# Mutating a minibinder against an AraC/XylS-type protein

The starting design is an 81-residue minibinder that pairs its strands with those of its target, an HTH AraC/XylS-type domain-containing protein from Alphaproteobacteria. All structures and binding effects here are computed, and none has been tested experimentally.

Target sequence: MSIRTDEAYWLIGPGQAVWLPPHLRHMARSHGAIRGWSLFIDEARSTALPVQPFLVRGTPLLIAQAERLSHCSSAKSWSDVVARLAESFWDEFLPLPRASVSLPFPKDERLRRVADALSENPADVREQQEWAIVASMSVRSFVRYFGVETGMPFTAWRQRLRILNAQERLARGERVTSVARNVGYESPGAFAALFRKITGHSPAAYIKLCSERNILRICEQSICQEKNYELS

Starting binder: MSDDDDIDIYTIKAKRLDDGDILFRLIAEDGTVLNEAYVNAKTNGIANLKIPLTSPKDHRIDYDTDDVKIAWVILLVEQLD

Co-folded model of the target and the binder:
């Protein structure tokens, strides 16, 4: 799943959560079916909210707390039990290690055309000269302004976009060799090296981590089958 | 007739109610309300809207919530087939 803000792109994989402060406009996209939660915090009711967006790795407890709160939020009723559940969610969420994995998005409309095109097709093979044409800029101006506005060279920016997209594809069960091609790498070895450099995991290790995090869903299915015999 | 043109579009709308609570609605492209949630103004101001996107298509969620000042935690639990 991806979140776009005016200033950044955020790629969210299974077991991850993003914090978006008040006033930050955003849009979400997903590839295929997903299950998740959107928790909402009224700014008027909060005194010490984080002012910057960030990504966290969710815990099984955080996910269970979100599930429980969803059953309480569908009706216009509020109790001390629901208030305590909400506080326990914050006790779990706020201390989580924060990552600034935002992909900075350029503000200049000409540069945004390039960033938008690559967001829709990370595998696009156009070189900097061709992208400068898309931006209606000289190559020299394109390289300089893209670097100034995003805080990184265009080639580094594209590599990060491709690896973030690869994480989403791997998490949904796409094969490593297929993912490498679909995000713009002909060499699976070069892809794997870059993936490890950016994420800290090999693609194979990342797939295993995603499978281990789906254990809760598998266990829920087994519990529901047992409960159908015993409880329903 | 390509799979790239086959995107489901949803809107999340938020409205502050007369009692100070906030109503959230998940709305399909045809205007159908798929889900609702309330932010209670009296205690923690926290609501949770479940977003069960079960279609195999690509999805887009637009946020029409500018009338209220809220923060978000967006949590992805699993990718479904």
């Amino acid at each position: 799943m991806s979140i776009r803000t005016d200033e950044a792109y955020w790629l969210i994989g299974p077991g991850q959560a993003v914090w978006l402060p008040p006033h930050l406009r955003h849009m979400a996209r997903s590839h295929g079916a997903i299950r998740g939660w959107s928790l909402f915090i009224d700014e008027a009711r909060s005194t010490a909210l984080p002012v910057q967006p960030f990504l966290v790795r969710g815990t099984p407890l955080l996910i269970a707390q979100a599930e429980r709160l969803s059953h309480c939020s569908s009706a216009k009723s509020w109790s001390d039990v629901v208030a305590r559940l909400a506080e326990s969610f914050w006790d779990e969420f706020l201390p989580l290690p924060r990552a600034s994995v935002s992909l900075p998005f350029p503000k200049d409309e000409r540069l945004r055309r390039v960033a938008d095109a690559l967001s829709e097709n990370p595998a696009d093979v156009r070189e900097q000269q061709e992208w400068a044409i898309v931006a209606s800029m000289s190559v020299r101006s394109f390289v300089r302004y893209f670097g100034v506005e995003t805080g990184m060279p265009f080639t580094a920016w594209r590599q990060r976009l491709r690896i973030l997209n690869a994480q989403e594809r791997l998490a949904r069960g796409e094969r490593v060799t297929s993912v490498a091609r679909n995000v713009g790498y002909e060499s699976p070895g070069a892809f794997a090296a870059l993936f490890r450099k950016i994420t800290g995991h090999s693609p194979a290790a990342y797939i295993k981590l995603c499978s281990e995090r789906n254990i809760l869903r598998i266990c829920e299915q087994s519990i529901c089958q047992e409960k159908n015999y015993e409880l329903s | 007739m390509s799979d790239d043109d086959d995107i489901d579009i949803y809107t999340i709308k938020a409205k502050r109610l007369d009692d100070g609570d906030i109503l959230f609605r998940l709305i399909a492209e045809d205007g159908t309300v798929l889900n609702e949630a309330y932010v209670n103004a009296k205690t923690n101001g926290i609501a949770n809207l479940k977003i069960p996107l079960t279609s195999p298509k690509d999805h887009r969620i637009d946020y029409d919530t500018d009338d209220v000042k809220i923060a978000w935690v967006i949590l992805l639990v699993e990718q479904l087939d």

Binder strand 4 runs along target residues I34 to F40, and strand 5 along A28 to S30. Strand 6 threads between two target strands, one carrying V18 and L20, the other W37 and L39. Binder I46 and N48 reach the target's helices, while acidic side chains form salt bridges with target R25, R35 and K76.

## Round 1: E78->Q

What happens when binder E78 becomes glutamine?

Predicted affinity stays about level, and the starting design is kept. Q78 loses the salt bridge to target R35 but retains the backbone hydrogen bond, suggesting that the charge pair adds little.

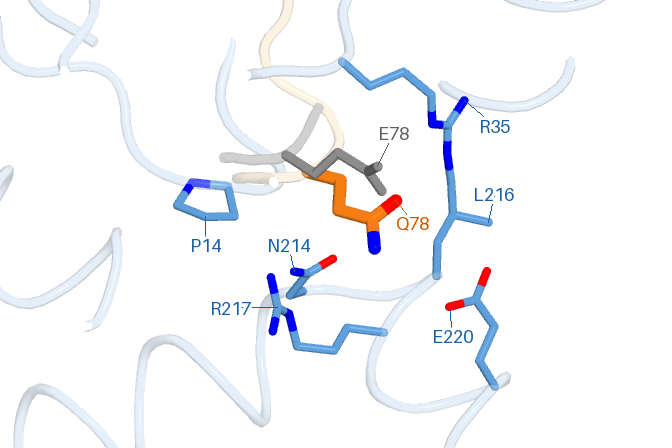
E78->Q near target P14 and R35, with the old side chain gray, the new one orange and target residues blue. Throughout, dashed lines are the polar contacts of just the one model drawn; the text counts only contacts that most of the models share.

## Round 2: W72->G/D81->N

How does the binder fare with glycine at 72 and asparagine at 81?

The pair is computed to be favorable and gives the best design so far. G72 keeps the backbone hydrogen bond to target L20 but sheds tryptophan's packing against L20, H26, S38 and F40. Binder I12 and A47 now meet target F40, and binder Y63 hydrogen-bonds to target S38. Residue 81 only grazes the target in either form. Removing the bulky ring may let other residues settle in, though neither mutation is tested alone.

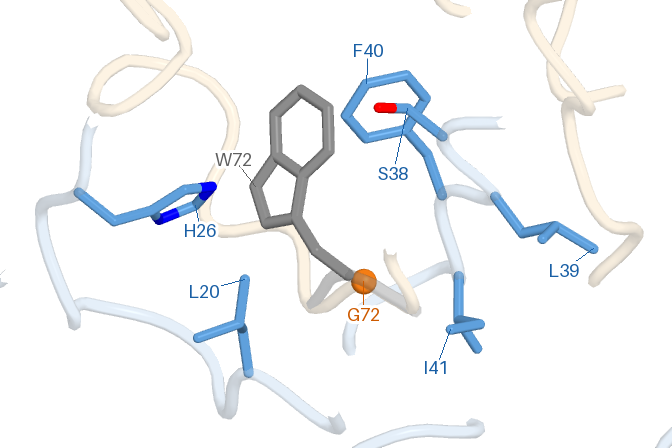
W72->G among target L20, H26, S38 and F40.

## Round 3: A71->G

What follows if the neighboring A71 also becomes glycine?

Predicted affinity rises, and G71 is carried forward. It gives up packing against target W19, P21 and P22 but keeps its backbone bond to target I41, which binder G72 now also bonds as the pose shifts. The added flexibility may help strand 6 slip by one residue, placing binder V73 opposite target L20 and binder I74 opposite target L39.

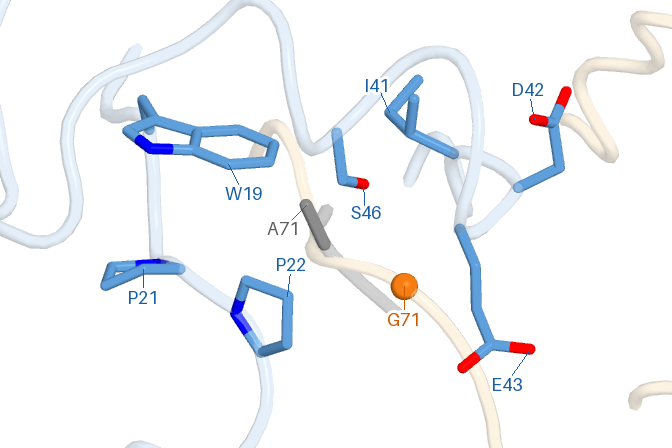
A71->G beside target W19, P21, P22 and I41.

## Round 4: V39->L

Does replacing binder V39 with leucine matter?

The mutation is expected to enhance affinity and joins the best design so far. Valine at this strand 3 position makes no lasting target contact, whereas leucine rests against target D42. Its longer reach plausibly explains the gain.

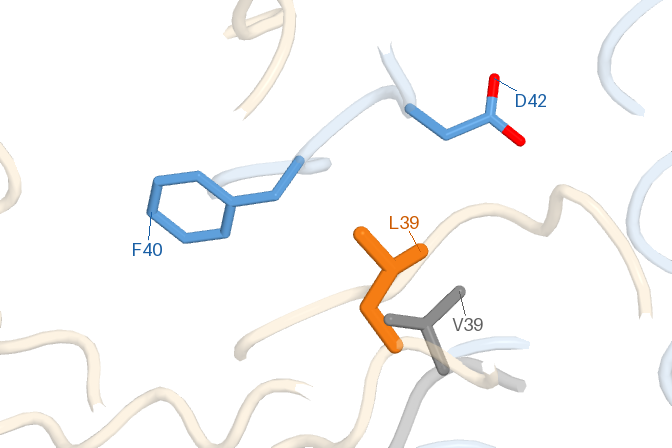
V39->L near target F40 and D42.

## Round 5: T43->I

What does isoleucine do in place of the binder's loop residue T43?

Predicted affinity hardly moves, so T43 stays. Threonine only brushes target W78 and A83, while isoleucine packs against W78 and V82. Binder N44 and I46 lose contacts with target R45, which may cancel the benefit.

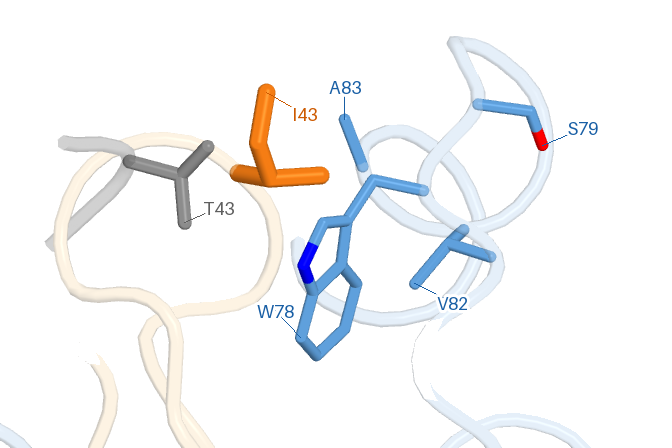
T43->I beside target W78, V82 and A83.

## Round 6: K42->A

What if K42, in the same binder loop, is shortened to alanine?

The mutation is computed to be neutral and is set aside. Neither side chain engages the target consistently, so there appears to be little to lose or gain.

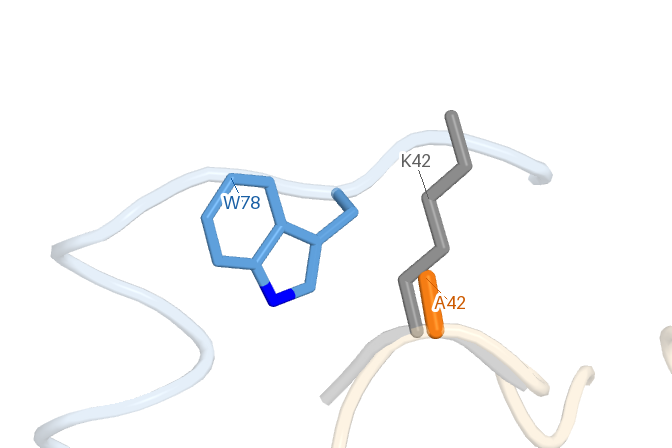
K42->A with target W78.

## Round 7: R60->V

How does valine compare with R60 in binder strand 5?

Expected affinity is much the same, and R60 remains. Both residues lie against target M27, and valine also reaches target R29. Binder I7 loses its own contact with R29, so the packing may simply be redistributed.

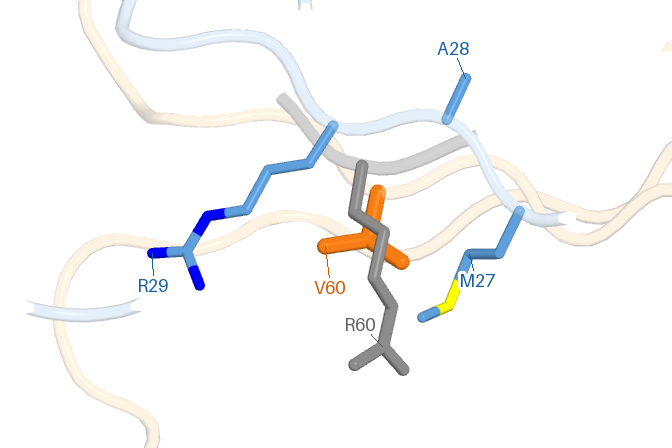
R60->V alongside target M27, A28 and R29.

## Round 8: D66->E

What comes of lengthening binder D66 to glutamate?

Predicted affinity is essentially unchanged, and D66 is retained. Aspartate scarcely reaches target R25, whereas glutamate packs against it and forms a salt bridge. In a loop, that attraction may only repay the cost of shedding water and ordering a side chain.

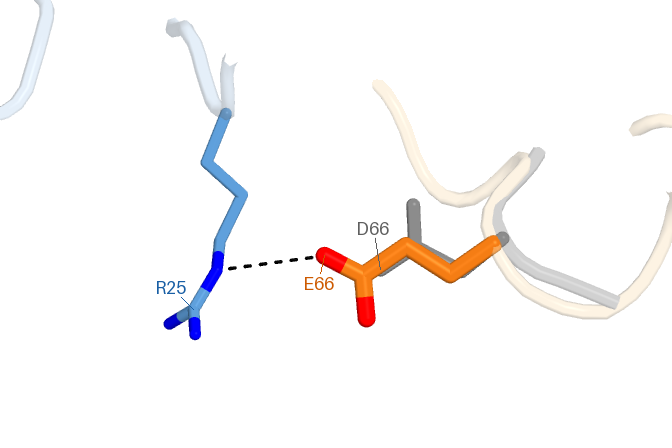
D66->E next to target R25.

## Round 9: V73->L

How does binder strand 6 respond to leucine in place of V73?

The computed effect is neutral, so valine stays. Leucine preserves the backbone bond to target L20 and the packing with L20, S38 and F40, and adds target H26 and L39. The site seems to accommodate the extra carbon without needing it.

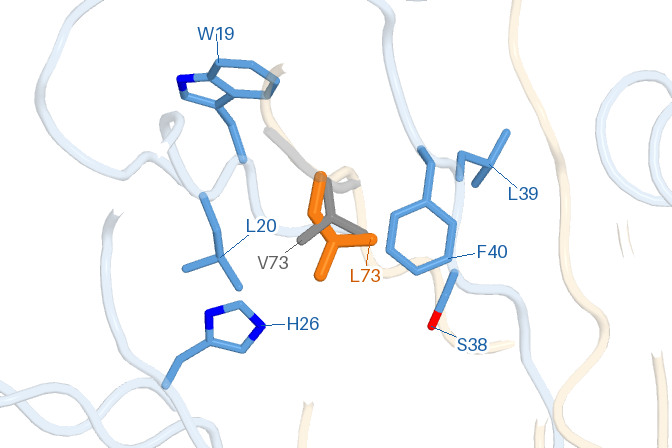
V73->L among target L20, H26, S38, L39 and F40.

## Round 10: I46->D

What happens when I46 in binder strand 4 becomes aspartate?

Predicted affinity falls, and the mutation is dropped. Isoleucine nestles among target L39, I41, R45, L69 and A86. Aspartate forms a salt bridge with target R45 and hydrogen bonds to W90 and the D42 backbone, but loses L69 and A86. Burying a charge in this largely hydrophobic pocket probably costs more than the new bonds return.

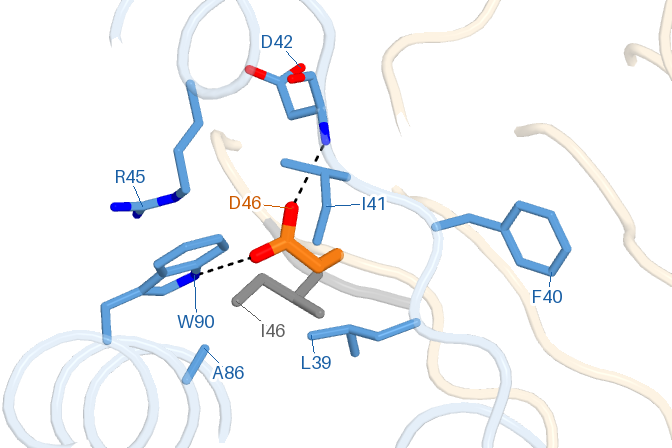
I46->D amid target L39, I41, R45 and W90.

## Round 11: I46->Y

And what about tyrosine at the same position?

Affinity is predicted to hold about steady, leaving I46 in place. Tyrosine keeps target I41, R45 and A86, trades L39 and L69 for W78, E87 and W90, and hydrogen-bonds to R45 and E87. Its uncharged ring may supply the nonpolar surface that aspartate lacks.

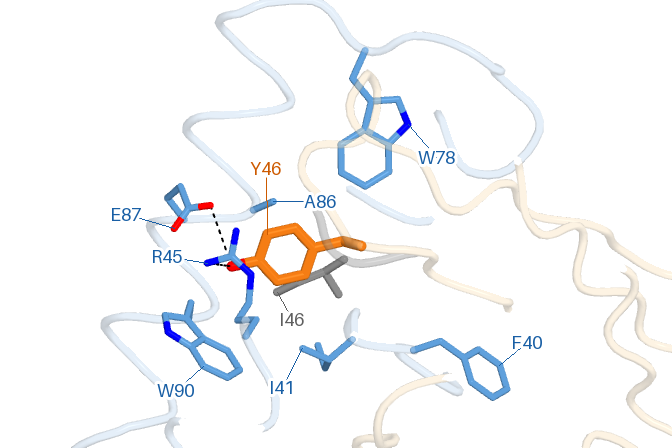
I46->Y among target R45, W78, E87 and W90.

## Round 12: I74->Q

What is the effect of glutamine in place of binder I74?

There is little change in predicted affinity, and I74 is kept. Isoleucine pairs with the backbone of target L39 and packs among W19, L39, I41, F89 and F93. Glutamine instead pairs with target V18, as position 74 does in the starting design, touches I3 and L20, and hydrogen-bonds to S38. The strand apparently slips back, which may spare the polar amide from burial in the aromatic pocket.

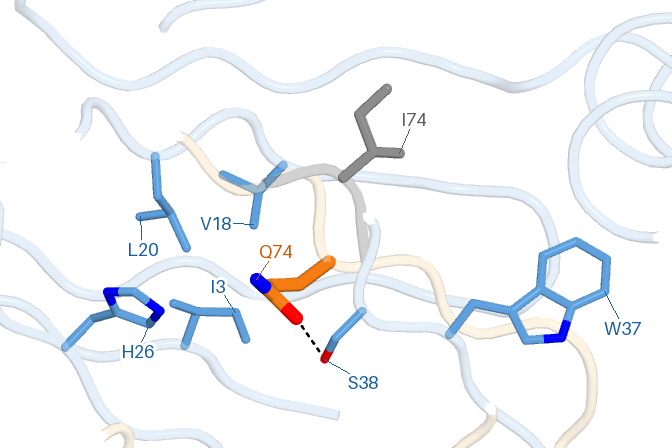
I74->Q near target I3, V18, L20 and S38, with the old binder laid onto the new pose.

## Round 13: D21->Y

Does exchanging D21 for tyrosine in binder strand 2 make a difference?

The exchange is computed to be neutral and is not adopted. The salt bridge to target K76 gives way to packing against the same lysine, apparently an even trade.

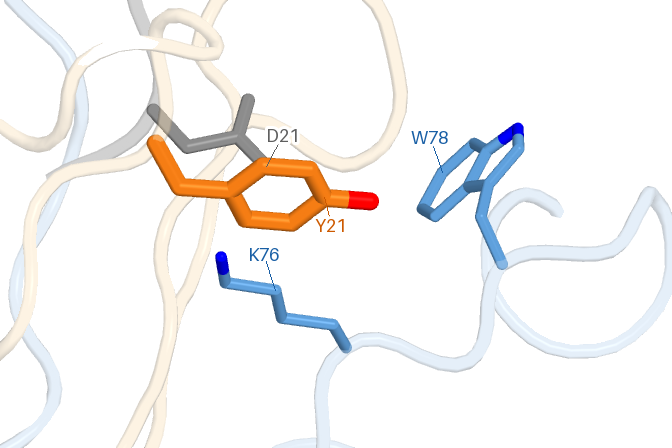
D21->Y beside target K76 and W78.

## Round 14: K57->M

What if the binder's loop residue K57 becomes methionine?

Expected affinity stays where it is, and so does K57. Both side chains only skim target G32 and A33, so the charge probably matters little here.

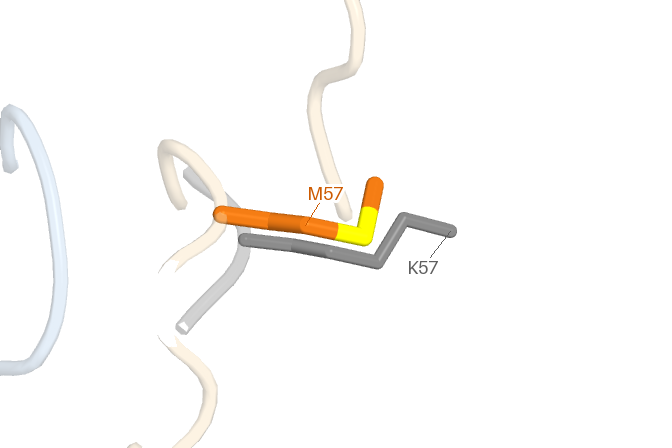
K57->M, with no target residue close enough to be drawn.

## Round 15: L49->K/D66->S

How do lysine at binder position 49 and serine at 66 act together?

They are expected to reduce affinity sharply, and neither is kept. Like leucine, K49 bonds to the backbone of target S38 and lies against F40, while S66 loses a faint contact with target R25. Binder N44 and I46 also let go of target R45. These changes alone hardly explain so large a drop. A charge placed against the nonpolar F40 ring is a plausible cause, but the pair does not isolate it.

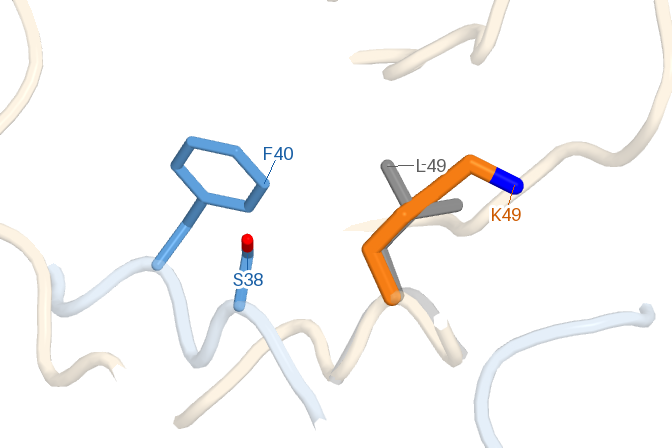
L49->K beside target S38 and F40.

## Round 16: I7->L/L75->A

What results from leucine at binder position 7 with alanine at 75?

Predicted affinity is about equal, and the best design so far stands. L7 touches target R29 just as isoleucine does. A75 keeps the backbone bond to target V18 but loses packing with M1, I3, V18 and L20. Backbone pairing may matter more here than side-chain bulk, although the two mutations could offset each other.

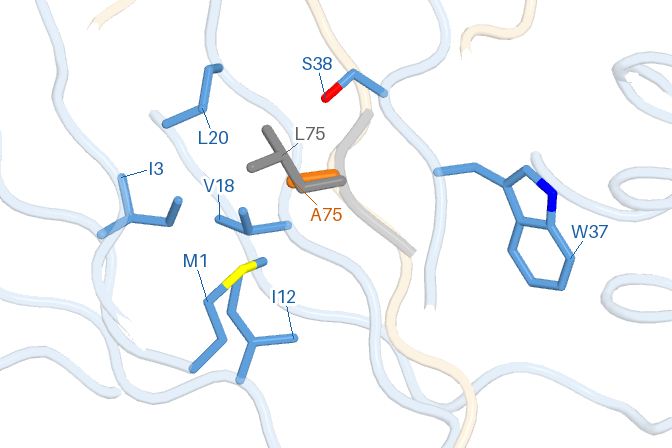
L75->A near target M1, I3, V18 and L20.

## Round 17: D66->T/K69->D

How does the binder loop take to threonine at 66 and aspartate at 69?

The pair is computed to be neutral and is not carried forward. T66 loses the glancing contact with target R25, and D69 replaces a salt bridge to target E43 with a nearby like charge. The contacts do not explain the lack of a penalty, though water may screen the repulsion.

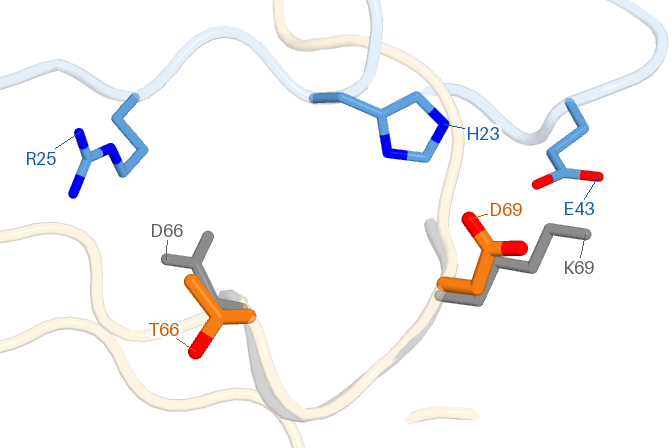
D66->T/K69->D with target H23, R25 and E43.

## The final design: V39->L/A71->G/W72->G/D81->N

The best design overall comes from round 4. Its predicted affinity is far higher than that of the start, and its interface is modeled with confidence.

Final binder: MSDDDDIDIYTIKAKRLDDGDILFRLIAEDGTVLNEAYLNAKTNGIANLKIPLTSPKDHRIDYDTDDVKIGGVILLVEQLN

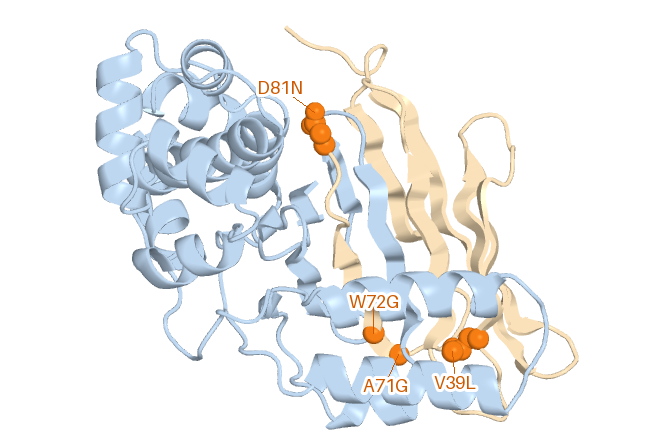
The whole final complex, with the target pale blue, the binder pale orange and the side chains that differ from the start as orange spheres.

## What does this target want from a binder?

The predictions favor extensive backbone pairing through binder strands 4, 5 and 6, with small, flexible residues leading into strand 6. Glycine is preferred at 71, and glycine at 72 is favorable together with N81. Binder V73 to V77 then present hydrophobic side chains to the target, though individual substitutions at 73 and 74 are tolerated, as is A75 alongside L7. On strand 3, leucine at 39 is favored over valine and reaches target D42.

Binder position 46 is best served by a sizable uncharged side chain, such as isoleucine or tyrosine, facing target I41 and A86. Leucine is the safer choice at binder position 49, against target F40. Peripheral salt bridges from binder positions 21, 66, 69 and 78 appear to make little difference to predicted affinity. The predictions argue against aspartate at 46 and against K49 combined with S66, which suggests keeping charges away from the target's hydrophobic surfaces, even where they could form new polar bonds.